The site on CbpM, a chaperone modulator from Alphaproteobacteria, poses a mixed chemical problem: a binder must cover helices rich in leucine, valine and methionine while accommodating the acidic and basic side chains among them.

Target sequence: MMRADEIVKAITALRRSDLDTWLSEKLIFAQEWEGEPIFSAMECARIRLICMLRYELEIDPETLPVVLSLVDQLYQTRQRLLSLAAAVAAQDESVQAAVFASLGRECGSACKKDPVSGVIGV

Starting minibinder, 76 residues: SESFIEKAKSIKNQEELFEFIPELLKFAKEEFEKAGKSKEEGREFLLEEIESFSEDETLEEALKEFKERLKEFLAS

All structures and binding changes here come from computer prediction, with nothing measured in a lab. Each variant is made from and compared with the template, the best design so far.

## Variant 1: E15D

Problem: What does shortening E15, in binder helix 2, to aspartate do?

Solution: E15D lowers predicted affinity. Glutamate rests against target A41 and M42, whereas the variant cannot be placed reliably on the target. Since the charge is preserved, the lost reach may be responsible. E15 stays.

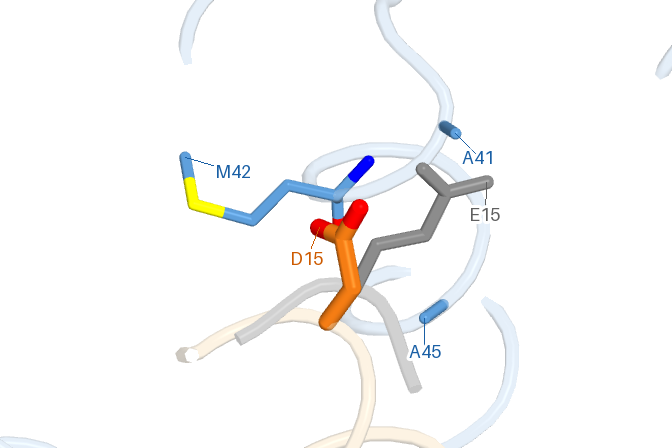
E15D beside target A41, M42 and A45, with the old side chain gray, the new one orange and target residues blue. Dashes in these pictures mark polar contacts in a single prediction; a bond that most other predictions lack is treated as absent in the text.

## Variant 2: R43Y

Problem: How does tyrosine fare in place of R43, in binder helix 3?

Solution: Predicted affinity is lower with R43Y. Arginine forms a salt bridge with target E58 and leans on I59. The variant's binding geometry is uncertain, but neutral tyrosine cannot make that charge pair, a likely cost. R43 stays.

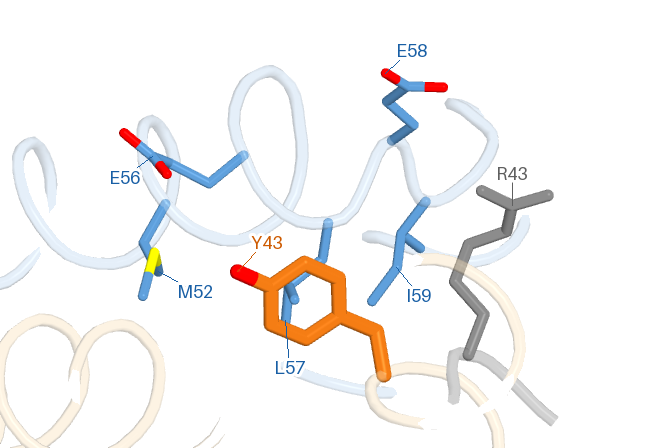
R43Y overlaid on the template's pose, near target E56, L57, E58 and I59.

## Variant 3: Q14K, L47K and I50V

Problem: What follows from combining Q14K in binder helix 2 with L47K and I50V in helix 3?

Solution: Together, Q14K, L47K and I50V give lower predicted affinity. In the template, Q14 meets target M42 and Y75, with a backbone hydrogen bond to the latter. L47 covers target I59 and T63, and I50 covers target V67 and L70. No dependable complex emerges, and this result cannot assign blame to one swap. The set is dropped.

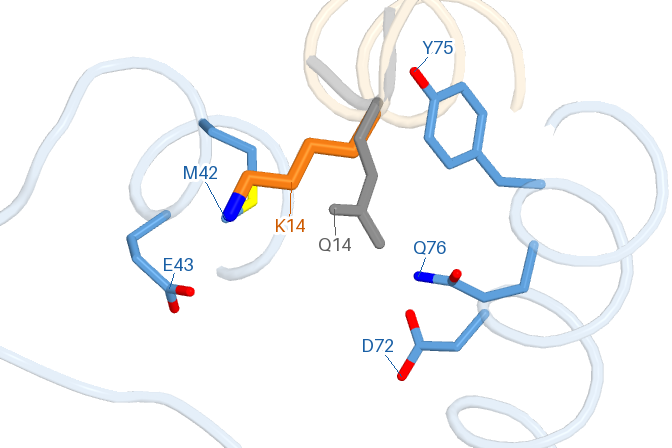
Q14K overlaid on the template's pose, near target M42, D72 and Y75.

## Variant 4: F18I

Problem: What if isoleucine replaces F18 in binder helix 2?

Solution: F18I has lower predicted affinity. The ring nestles among target M42, A45, R46, L49 and V71, while isoleucine's contacts are unresolved. Branching next to the backbone may suit this helix or this hollow poorly. F18 stays.

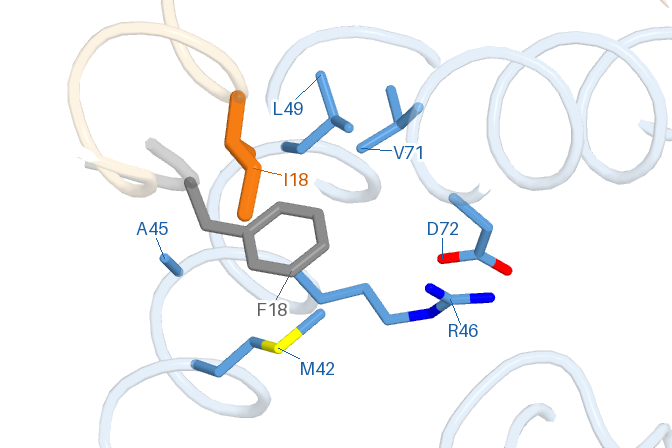
F18I among target M42, A45, R46, L49 and V71.

## Variant 5: K39A

Problem: What does trimming K39, in binder helix 3, to alanine do?

Solution: Predicted affinity drops with K39A, so lysine remains. K39 makes a salt bridge with target E58, and the variant finds no clear placement. Together with R43Y, this suggests that the target's glutamate favors having both positive partners.

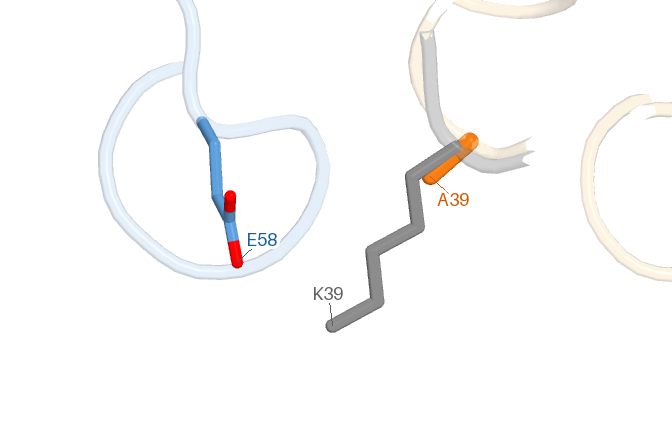
K39A beside target E58.

## Variant 6: L47K

Problem: How does L47K, in binder helix 3, behave alone?

Solution: L47K gives much higher predicted affinity and enters the template. Leucine lay against target I59 and T63, while lysine only grazes target D60 and T63. Elsewhere, binder A8 gains a backbone hydrogen bond to target R78, and binder L17 and R43 settle against target L74 and E58, respectively. A positive charge near the acidic loop may help seat the whole binder, although lysine's own contacts hardly explain so large a gain.

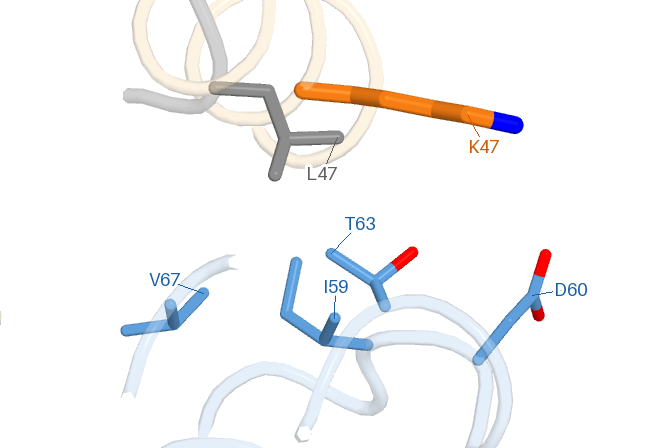
L47K near target I59, D60, T63 and V67.

## Variant 7: I11V, E51Y and E55G

Problem: What happens when the binder loop swaps I11V and E55G accompany E51Y in helix 3?

Solution: Predicted affinity is higher with I11V, E51Y and E55G, and all three carry forward. I11 only brushed target R78, whereas V11 makes a backbone hydrogen bond to it. E51 had no lasting partner, but Y51 lies on target T63 and V66 and hydrogen-bonds to T63. G55 exchanges faint contact with target Q73 and T77 for a backbone hydrogen bond to T77. Tyrosine's ring and hydroxyl plausibly suit that partly polar patch, and glycine may let the loop bend closer, but no swap earns individual credit.

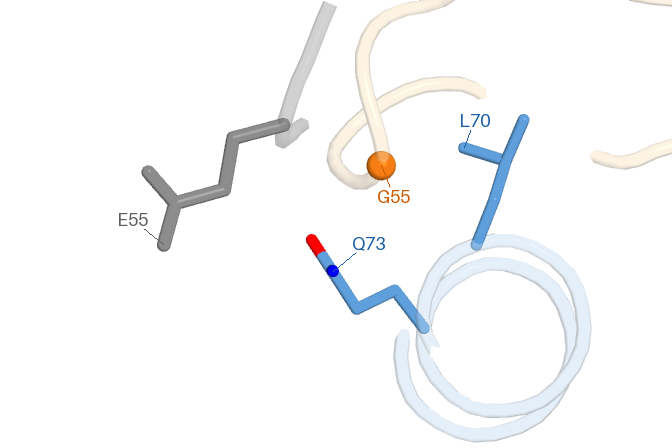
E55G near target L70 and Q73.

## Variant 8: Q14K

Problem: What does Q14K, in binder helix 2, do by itself?

Solution: Q14K leaves predicted affinity about level and is not kept. A hydrogen bond to target D72 becomes a salt bridge, and contact with target Y75 persists while that with M42 goes. These effects may cancel. Suspicion for variant 3 now leans toward I50V, although the templates differ and that swap is not isolated.

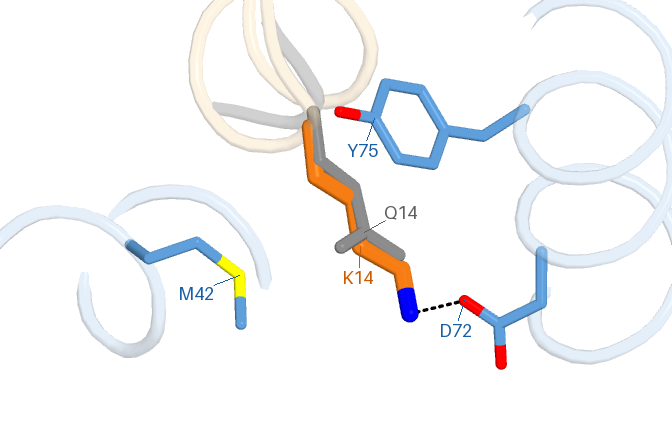
Q14K beside target M42, D72 and Y75.

## Variant 9: A62V

Problem: What comes of enlarging A62, in binder helix 4, to valine?

Solution: Predicted affinity is essentially unchanged by A62V. Valine sits against target L74, which alanine scarcely reaches, but this added nonpolar contact apparently contributes little. A62 stays.

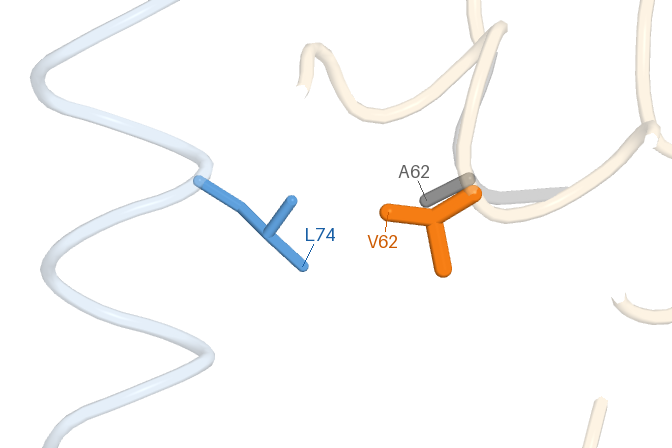
A62V beside target L74.

## Variant 10: N13T

Problem: How does threonine fare at the binder's loop residue N13?

Solution: With N13T, predicted affinity holds steady. Both small polar side chains merely skim target Y75, so the interface probably changes little. The template keeps N13.

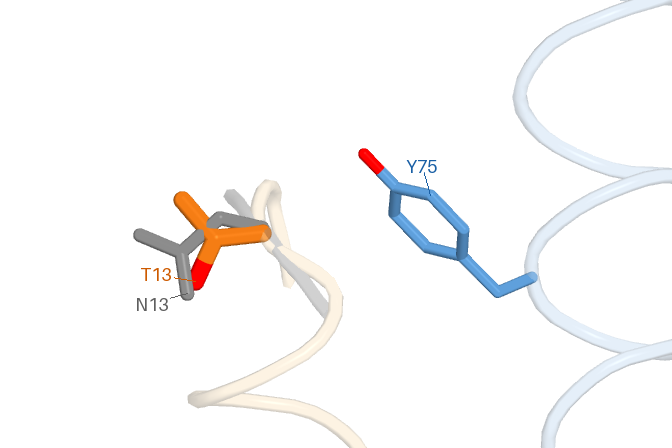
N13T near target Y75.

## Variant 11: G55K

Problem: What if the binder's loop residue G55 becomes lysine?

Solution: G55K makes little difference to predicted affinity. The backbone hydrogen bond to target T77 gives way to glancing contact with Q73 and T77, suggesting that neither this bond nor glycine's flexibility is essential. G55 remains.

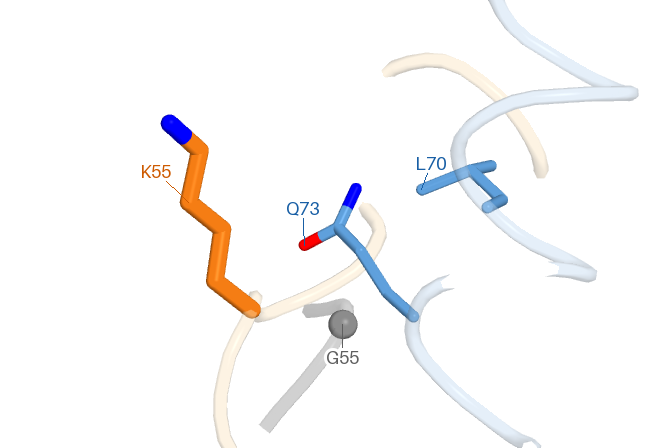
G55K near target L70 and Q73.

## Variant 12: N13L

Problem: How does leucine fare at the binder's loop residue N13?

Solution: Predicted affinity is much lower with N13L, which is discarded. The variant has no trustworthy placement, and asparagine's marginal contact with target Y75 does not explain the loss. Since threonine is tolerated, the loop may need a small polar residue to hold its shape.

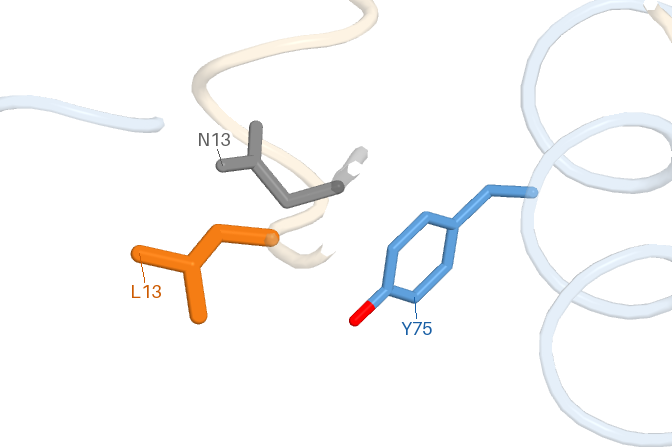
N13L near target Y75.

## Variant 13: T58S

Problem: What does changing the binder's loop residue T58 to serine do?

Solution: T58S yields similar predicted affinity and is not adopted. Both residues lightly touch target L74, T77 and L81, so threonine's methyl group seems dispensable. Serine also brushes target V122, and binder E19 gains contact with target A45, without evident benefit.

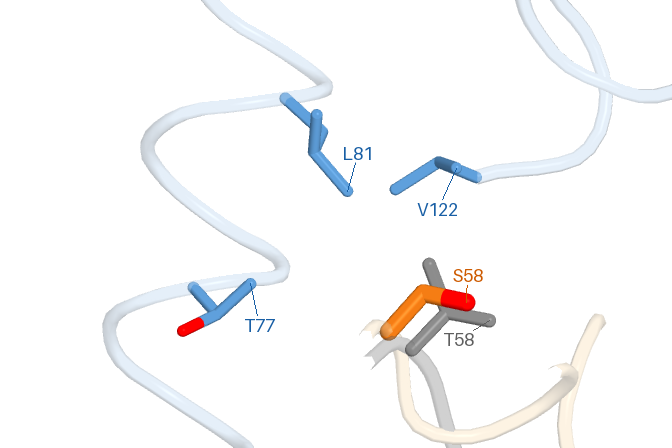
T58S near target T77, L81 and V122.

## Variant 14: L46N

Problem: What happens when asparagine replaces L46 in binder helix 3?

Solution: L46N sharply lowers predicted affinity. Leucine presses against target L57, while the variant's position is uncertain. A polar amide probably pays to shed water at this greasy spot without gaining a hydrogen bond in return. L46 stays.

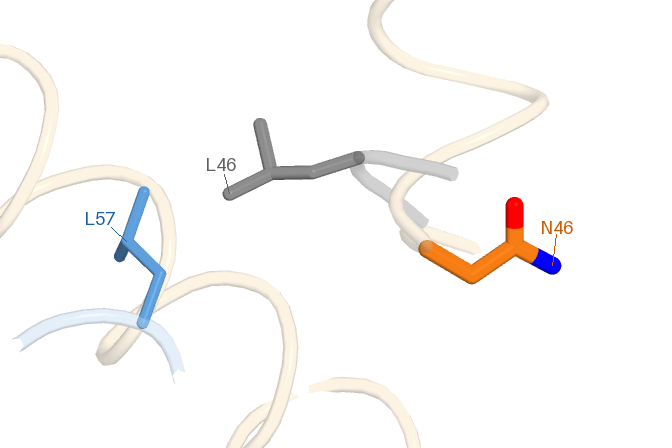
L46N overlaid on the template's pose, beside target L57.

## Variant 15: F18L

Problem: What if leucine replaces F18 in binder helix 2?

Solution: Predicted affinity is about the same with F18L, so F18 remains. Leucine retains target A45, R46 and V71 but gives up M42, L49 and D72, and binder I21 loses target V71. The ring thus appears optional. Leucine's shape and greater preference for helices may explain the contrast with isoleucine, though that swap was made on an earlier template.

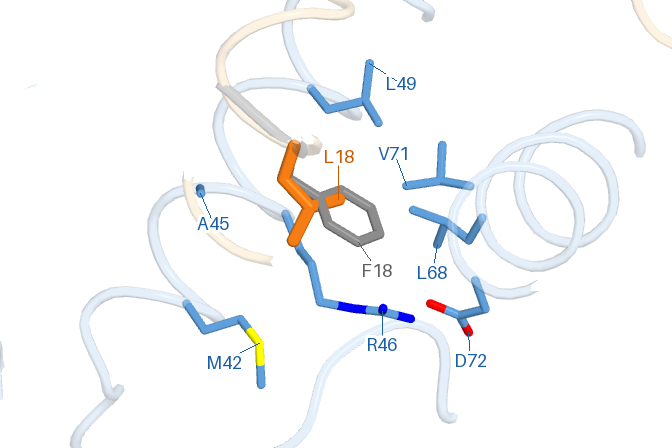
F18L among target M42, A45, R46, L49, V71 and D72.

## Variant 16: P22F

Problem: What does phenylalanine do in place of P22, in binder helix 2?

Solution: P22F brings higher predicted affinity and joins the template. The ring keeps proline's contacts with target L49 and M52 and adds R48. Binder L25, K26 and K29 gain packing against target L53, M52 and E56, respectively, while binder Q14 loses its hydrogen bond to target D72. Broader nonpolar coverage may help, as may restoring the helical backbone hydrogen bond that proline cannot donate.

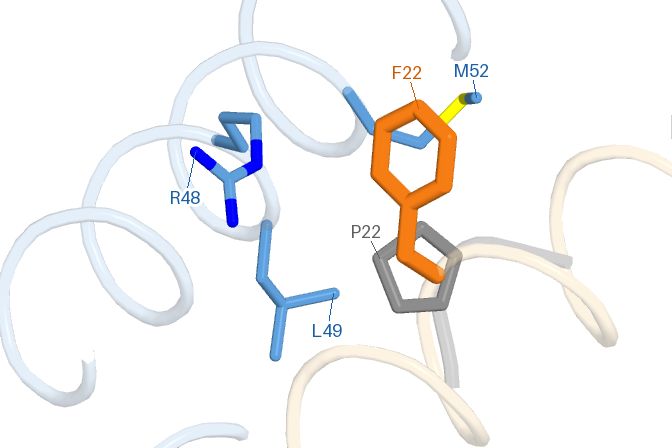
P22F against target R48, L49 and M52.

## What this target wants

The best design is variant 16, carrying I11V, P22F, L47K, E51Y and E55G, with much higher predicted affinity than the start.

Final sequence: SESFIEKAKSVKNQEELFEFIFELLKFAKEEFEKAGKSKEEGREFLKEEIYSFSGDETLEEALKEFKERLKEFLAS

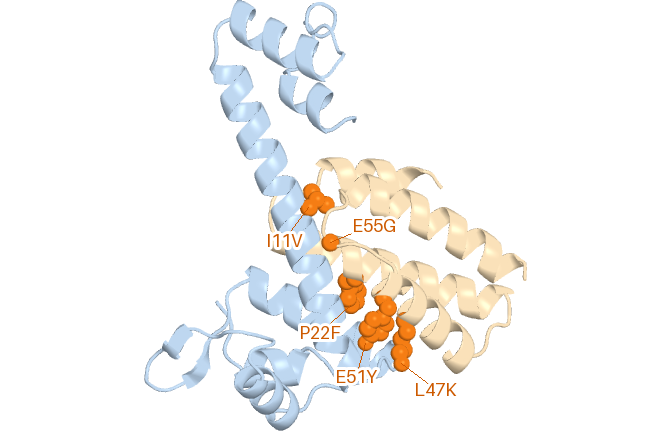
The final complex, with the target pale blue, the binder pale orange and side chains that differ from the start as orange spheres.

The predictions favor a nonpolar core on binder helices 2 and 3: phenylalanine or leucine at 18 against target A45 and V71, phenylalanine at 22 over target L49 and M52, and leucine at 46 against target L57. Binder L17, I21, L25, I50, Y51 and F53 extend this surface, though none is tested alone.

They also favor positive charges facing the target's acidic loop. Binder K39 and R43 pair with target E58, and in the final model binder K47 forms a salt bridge with target D60. Elsewhere on the binder, glutamate suits position 15 and a small polar residue suits 13, while the single swaps at 14, 55, 58 and 62 matter little.

The models argue against removing the binder's charge at 39 or 43, shortening E15, or placing asparagine at 46, isoleucine at 18 or leucine at 13.